# Tuning a minibinder against the putative acetyltransferase yjbC

The target is the putative acetyltransferase yjbC from Capnocytophaga canimorsus.

Target sequence: MTLQWQNILDTEDLYFSQIWQIYQEAFPVTEKRNLQQQKRILKNQNYNLSAIFSSGTIAGLIGWWDFPSLRFIEHIAIAEKFRGGGLGSQFLNEFIEQNNKPILLEVEKPEDEISVRRIEFYKRLGFHLNIVDYLQPPYQKEQEPLPLFVMTYPKASSQQQIDVFVENHHQEIYFD

Starting binder: MTFDEFFGSLPDAERGRLDRTRSLEDYNDLFLSFYLRFVEYLKAHGLESPAARARRRRRRRFFD

This is the structural model for those sequences.
Amino acid sequence: MTLQWQNILDTEDLYFSQIWQIYQEAFPVTEKRNLQQQKRILKNQNYNLSAIFSSGTIAGLIGWWDFPSLRFIEHIAIAEKFRGGGLGSQFLNEFIEQNNKPILLEVEKPEDEISVRRIEFYKRLGFHLNIVDYLQPPYQKEQEPLPLFVMTYPKASSQQQIDVFVENHHQEIYFD
Amino acid sequence: MTFDEFFGSLPDAERGRLDRTRSLEDYNDLFLSFYLRFVEYLKAHGLESPAARARRRRRRRFFD
Repeated sequence: MTLQWQNILDTEDLYFSQIWQIYQEAFPVTEKRNLQQQKRILKNQNYNLSAIFSSGTIAGLIGWWDFPSLRFIEHIAIAEKFRGGGLGSQFLNEFIEQNNKPILLEVEKPEDEISVRRIEFYKRLGFHLNIVDYLQPPYQKEQEPLPLFVMTYPKASSQQQIDVFVENHHQEIYFD
Repeated sequence: MTFDEFFGSLPDAERGRLDRTRSLEDYNDLFLSFYLRFVEYLKAHGLESPAARARRRRRRRFFD
């Protein structure tokens, strides 16, 4: 069973406006890039924005980073009208299977029902919740860093391993 | 209220359970159980975590 995937290379792509609408609807302004920031990051060779199709219609997106030793999932969203059908888990399983590199993603600390369910969703797919001191840098200068937890696949990660990810990659992800 | 303040207030026997775990996975699972107890404590006392405050301050400044 295979979903249709398509990489979006720049803002002139035929599908960019539809992807951008899903992105704007799925994430608060404090948890995402504005359009100009997104236009710049699409030029980075390590960054990928992929559209996910269901029966020829765009159903979701993944913004992710393909680093030499790991993959970082920055944003993943299923368009509202496609939710509830298992597309999220199907898509993430296909992403996992693309190669053998470990995966890192950020999650809100489990302080409400939604954040707990999101952690449980990733755990069912084989991700491990790592209890670490971790700060997500803000996308906008005036905002403060956000304390989060980190989940990793296929193995749990220590604080030291997460610190290495921060040292190696945060500048590229959050400060460009 | 921080998690460290909550955890530090627990009896030594409870706090010692984390030190006795034998793997990173067991440590993380046990820690999560304490974290969920912390969240219940916050609800019961009308308190807010640092993470919840940081998220609220992010949103408020943006719209201001």

Every structure here is computed, and every change in binding is a prediction rather than a measurement.

## Helix 3 and the target's Pro110 loop

Trial 1 makes the binder substitutions p.Leu24Asp/p.Tyr35His/p.Arg58Asn. In helix 3, Leu24 rests on target Ala156, Ser157 and Ser158, while Tyr35 covers target Lys109, Pro110 and Phe149 and hydrogen-bonds to Glu111. In helix 4, Arg58 bonds to target backbone, including that of Thr30 and Gln136. The modelled interaction is about unchanged, so the starting design remains the template, the running best on which each trial builds. The new residues touch much less, but the binder shifts and finds other hydrophobic contacts, which may compensate.

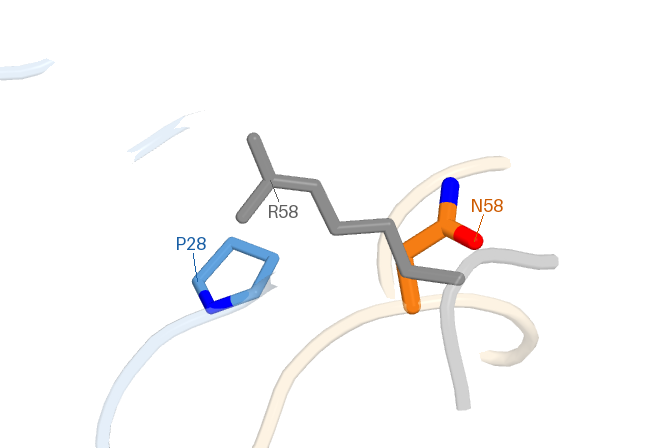
The p.Arg58Asn site near target Pro28, with the old binder laid onto the new pose, the old side chain gray, the new one orange and the target blue. Dashes in these pictures mark polar contacts in a single prediction; the text goes by what most predictions agree on, which may be fewer bonds.

Trial 2 is p.Glu25Lys/p.Asn28Met/p.Ser49His. Binder Glu25 lies against target His128, Asn28 hydrogen-bonds to the backbone of target Leu129 and Ile131, and the loop residue Ser49 bonds to target Glu111. The predicted loss is large, and the binder has no reliable placement. Reversed charge or added bulk could be responsible, but the effects cannot be separated.

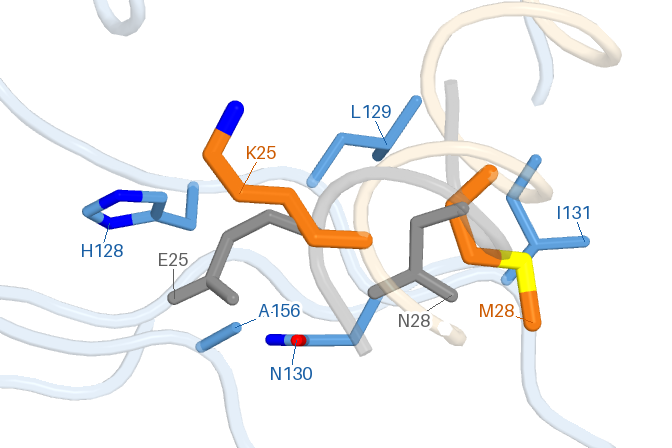
The p.Asn28Met and p.Glu25Lys sites, with target His128 to Ile131 and Ala156.

Trial 3, p.Tyr35Lys/p.Ala52Leu/p.Ala54Pro, replaces the ring over target Pro110 and two helix 4 alanines, which graze target Glu111 and Pro145 to Pro147, respectively. The modelled interaction gets much weaker, with no convincing bound arrangement. Losing the ring and putting proline into a helix are both plausible causes.

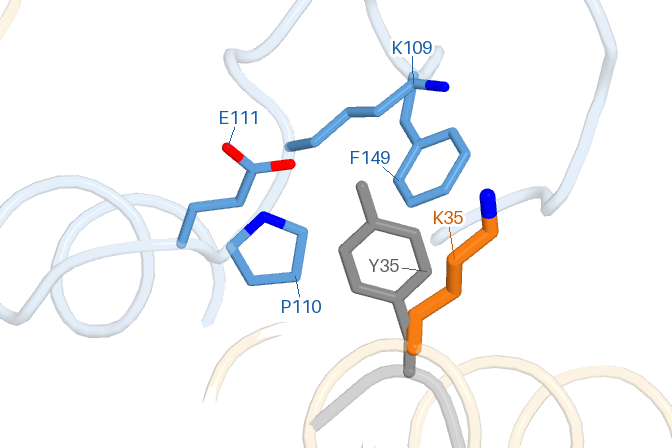
The p.Tyr35Lys variant laid onto the earlier pose, with target Lys109, Pro110, Glu111 and Phe149.

## The binder's tail and the start of helix 3

Trial 4, p.Asp64Arg, reverses the charge of the binder's terminal side chain, which has no lasting contact with the target. The result is a predicted gain, and Arg64 enters the template. Arginine finds no steady partner either, so contacts do not explain this, though a long-range attraction to acidic target residues is possible.

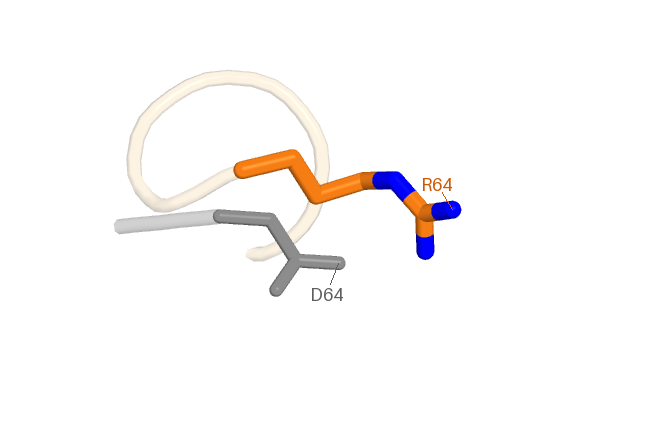
The p.Asp64Arg site, with no target residue close enough to draw.

Trial 5, p.Asp29Asn, neutralizes a helix 3 residue that forms a salt bridge with target Lys123. Predicted binding holds about level, and the template keeps Asp29. Asparagine only brushes the lysine, suggesting that the bridge adds little, as is common where water competes for the charges.

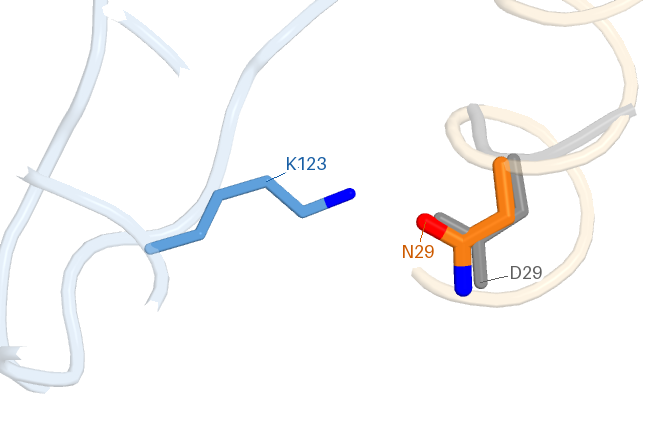
The p.Asp29Asn substitution beside target Lys123.

Trial 6, p.Leu24Tyr, enlarges the side chain lying on target Ala156 and Ser157. The modelled interaction gets weaker. Tyrosine still touches target Ala156 and hydrogen-bonds to Asn130, but binder Asn28 loses its hold on target Ile131. The larger ring may win its bond at the expense of the neighboring fit.

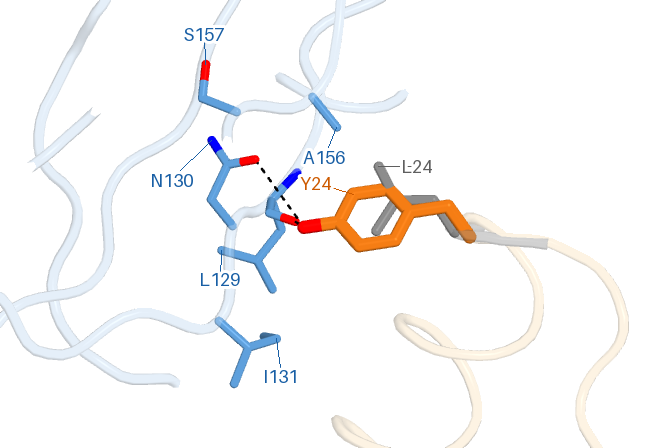
The p.Leu24Tyr site, old binder laid onto the new pose, with target Leu129 to Ile131, Ala156 and Ser157.

In trial 7, p.Arg61Ala trims a helix 4 arginine that leans on target Glu142 and bonds to its backbone. A predicted loss follows. Alanine scarcely reaches that residue, and a new salt bridge from binder Arg57 to target Glu144 apparently fails to make up the difference.

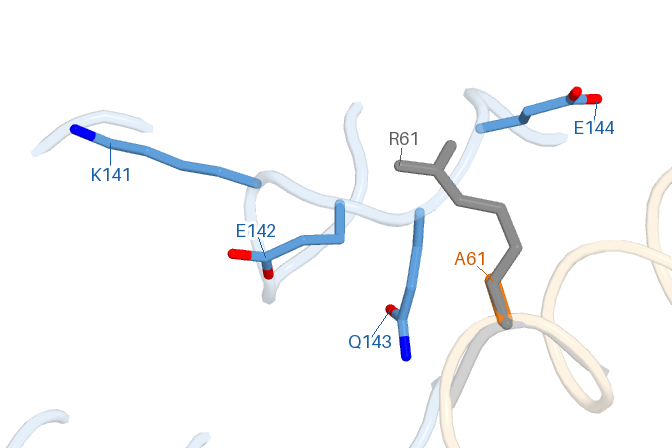
The p.Arg61Ala substitution alongside target Lys141 to Glu144.

Trial 8, p.Asn28Gly, removes the side chain that bonds to the backbone of target Leu129 and Ile131. The modelled interaction gets much stronger, and Gly28 joins the template. Glycine hardly touches either residue, but the binder resettles: its Tyr27 meets target Ile131, and its Leu32 reaches target Ile119 and Lys123. Some contacts go, including the bond from binder Tyr35 to target Glu111. Glycine usually destabilizes a helix, but here the room it frees probably lets helix 3 sit better.

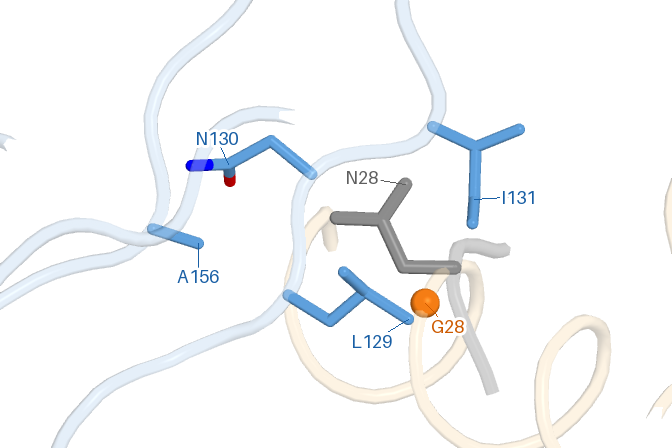
The p.Asn28Gly substitution facing target Leu129, Asn130, Ile131 and Ala156.

Trial 9, p.Leu24Gln, puts a polar amide where leucine touches target Ala156 to Ser158. This brings a large predicted loss. Glutamine makes no steady contact and the binder moves, taking its Glu25 off target His128 and its Leu32 off target Ile119 and Lys123. In this template, leucine seems to secure the newly adopted position.

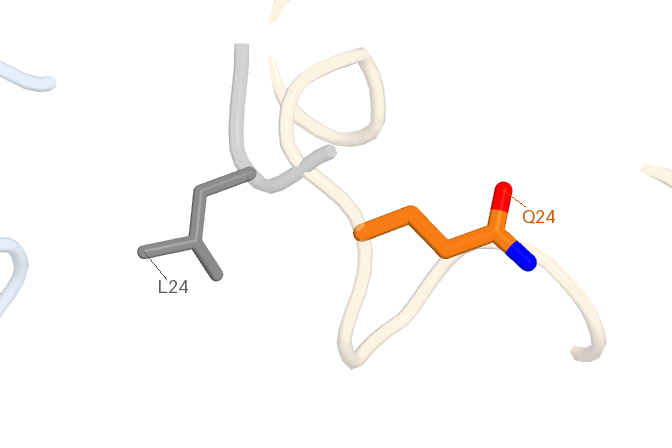
The p.Leu24Gln site, old binder laid onto the new pose, with no target residue near enough to draw.

## From target Ile131 to the acidic patch around Glu111

Trial 10 combines p.Leu24Ile/p.Tyr35Asp/p.Ser49Lys. Binder Leu24 sits on the target's Ala156 loop, Tyr35 on target Pro110, Glu111 and Phe149, and Ser49 bonds to the backbone of that glutamate. The modelled interaction becomes far weaker, and the binder's position is uncertain. Aspartate seems ill suited to replace a ring beside an acidic residue, although the other substitutions may contribute.

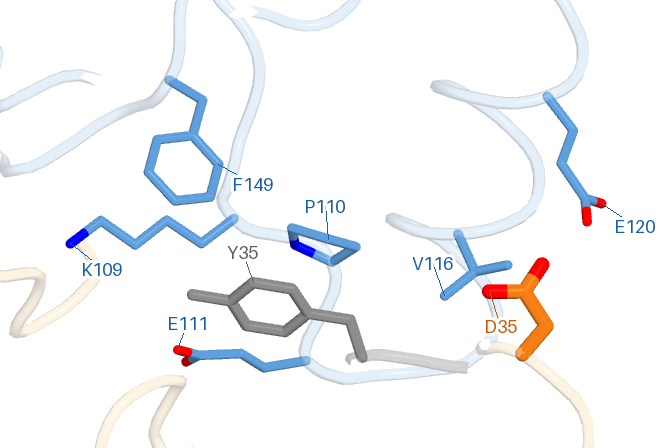
The p.Tyr35Asp variant laid onto the earlier pose, with target residues including Pro110, Glu111 and Phe149.

Trial 11, p.Tyr27Gln, exchanges the ring resting on target Ile131 for an amide. The outcome is a predicted loss. Glutamine finds no stable partner, probably because it offers isoleucine too little nonpolar surface. Farther away, binder Ser49 loses its bond to the target backbone, and binder Arg55 leaves target Ile114.

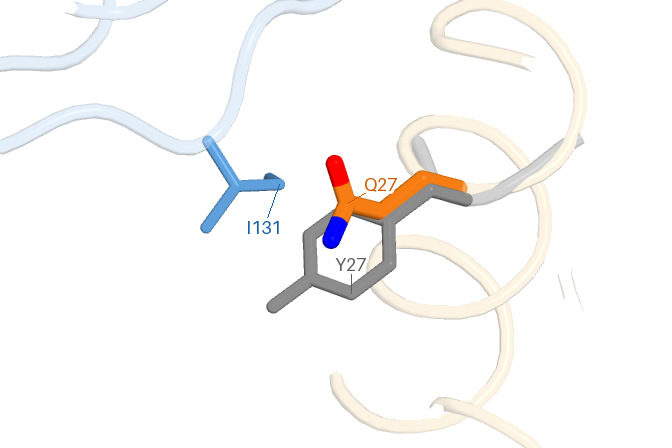
The p.Tyr27Gln substitution next to target Ile131.

Trial 12, p.Ala51Ile, adds bulk where helix 4 meets target Glu111. The modelled interaction weakens. Isoleucine touches the same residue, but the binder shifts and, despite some new contacts, loses the salt bridge from its Arg58 to target Glu108. The branched side chain may act as a wedge.

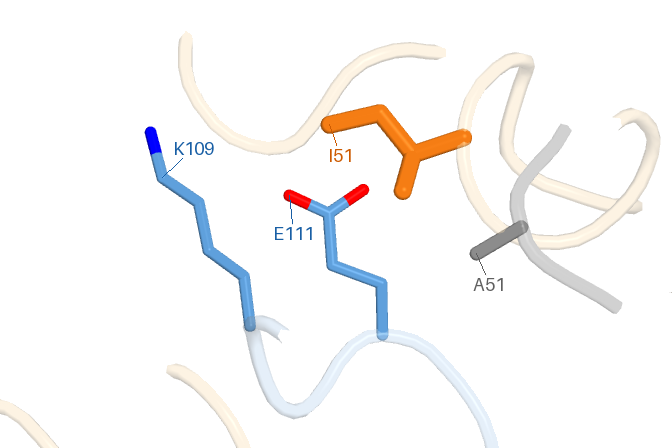
The p.Ala51Ile substitution with target Lys109 and Glu111.

## The middle of helix 3

Trial 13 is p.Glu25Asp/p.Leu32Ala/p.Arg55Val. Binder Glu25 touches target His128, and Leu32 nestles among target Pro110, Ile119, Lys123 and Leu129. Binder Arg55 pairs with target Glu108 and Asp112, though it also lies near the like charge of target Arg118. A large predicted loss results, leaving no dependable pose. Emptying a hydrophobic site and removing salt bridges could each be costly, but neither is tested alone.

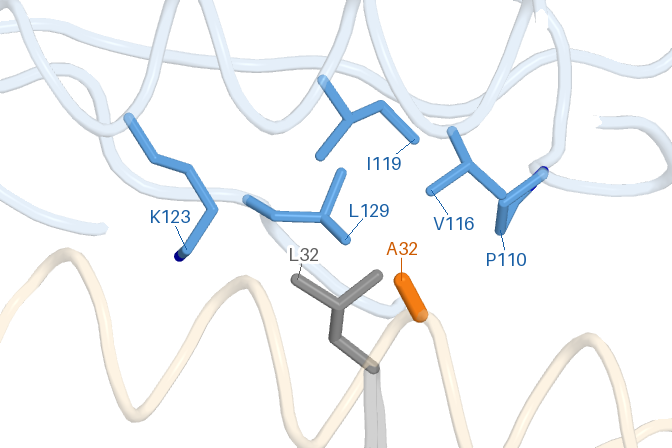
The p.Leu32Ala substitution among target Pro110, Val116, Ile119, Lys123 and Leu129.

Trial 14, p.Tyr35Met, changes only the residue spanning target Pro110, Glu111 and Phe149. The modelled interaction gets much weaker. Methionine retains just the proline contact, and binder Val39 comes away from target Glu111. A flexible chain probably covers this surface less well than a flat ring, which would also fit the tolerance of histidine in trial 1.

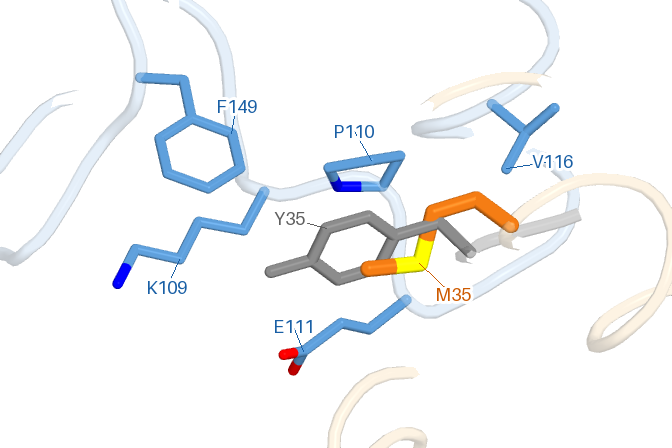
The p.Tyr35Met substitution with target Lys109, Pro110, Glu111, Val116 and Phe149.

Trial 15 makes p.Leu32Tyr/p.Arg59Lys/p.Phe62Lys. Binder Leu32 occupies the site lined by target Pro110, Ile119, Lys123 and Leu129, while the two helix 4 residues have no steady partners. There is a predicted gain, and all three substitutions pass into the template. Tyr32 keeps leucine's contacts and adds a hydrogen bond to target Glu120, although binder Tyr27 leaves target Ile131. Binder Lys59 stays unengaged and Lys62 only skims target Glu25. The contacts make tyrosine a plausible contributor, but the gain belongs to the set.

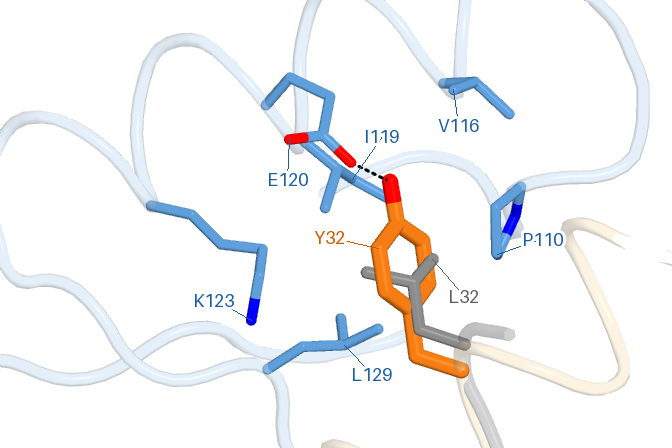
The p.Leu32Tyr substitution among target Pro110, Val116, Ile119, Glu120, Lys123 and Leu129.

## The rim of the interface

Trial 16, p.Lys59Met, removes a positive charge from a helix 4 position with no persistent target contact. The modelled interaction gets weaker. Methionine has no such contact either, so the interface offers no direct explanation; overall charge may matter.

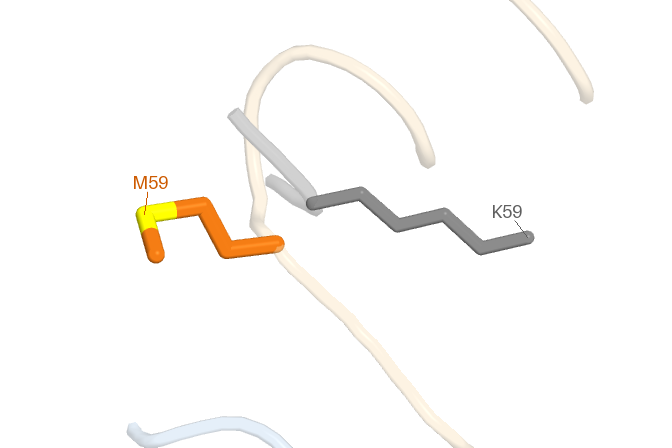
The p.Lys59Met site, old binder laid onto the new pose, with no target residue within drawing range.

Trial 17 applies p.Leu24Gln to the current template, where leucine still lies on target Ala156 to Ser158. Predicted binding is essentially unchanged, and Leu24 stays. Glutamine touches only target Ser158, yet the binder holds its place. The contrast with trial 9 suggests that the substitutions from trial 15 make the pose less dependent on this leucine.

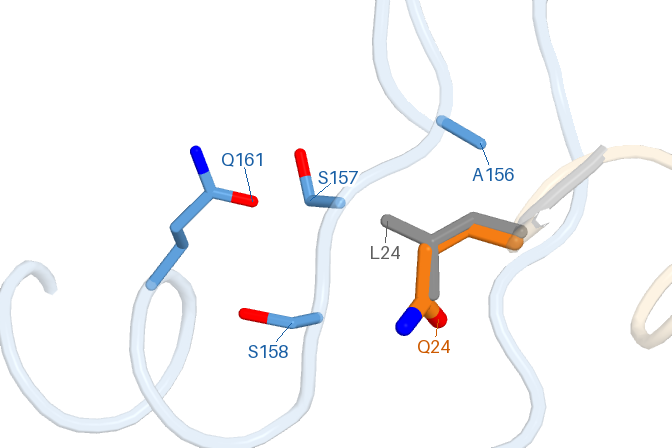
The p.Leu24Gln substitution near target Ala156, Ser157, Ser158 and Gln161.

## The interface as a whole

The best design carries p.Asn28Gly/p.Leu32Tyr/p.Arg59Lys/p.Phe62Lys/p.Asp64Arg. Its modelled interaction is much stronger than the starting binder's, and its interface is predicted with confidence.

Final binder: MTFDEFFGSLPDAERGRLDRTRSLEDYGDLFYSFYLRFVEYLKAHGLESPAARARRRRKRRKFR

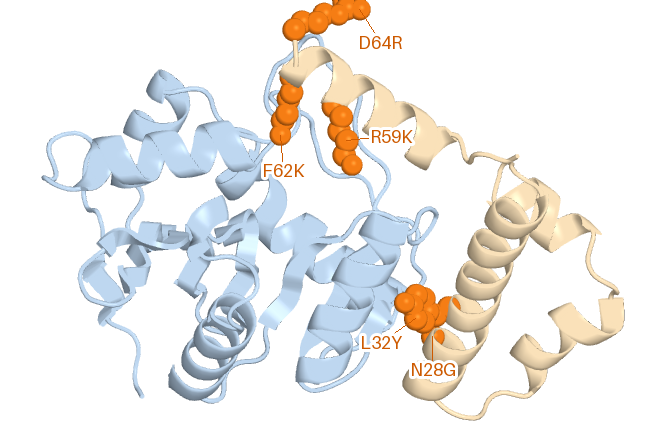
The final complex, with the target pale blue, the binder pale orange and the side chains that differ from the start as orange spheres.

The predictions favor a binder whose helix 3 carries the interface. They favor glycine at position 28, opposite target Leu129 and Ile131, even at the price of hydrogen bonds. Position 32 appears to suit a large side chain that fills the site between target Pro110, Ile119 and Leu129, with tyrosine also reaching Glu120. Position 35 favors a ring over target Pro110 and Phe149. Leucine is the safest choice at 24, though its importance depends on the rest of the sequence, and tyrosine is preferred to glutamine at 27.

On helix 4, the predictions favor a small residue at 51 and arginine over alanine at 61. Binder Arg55 and Arg58 complement the acidic patch at target Glu108 and Asp112, although neither is varied alone. Positive residues at 59 and 64 also fare better than the alternatives tried, despite lacking steady contacts, while the salt bridge from position 29 looks dispensable.

What the predictions disfavor is extra bulk at 24 or 51, giving up the ring at 35, and stripping positive charge from the binder's C-terminal end. A new contact seems to help only if helix 3 and its neighbors stay well seated.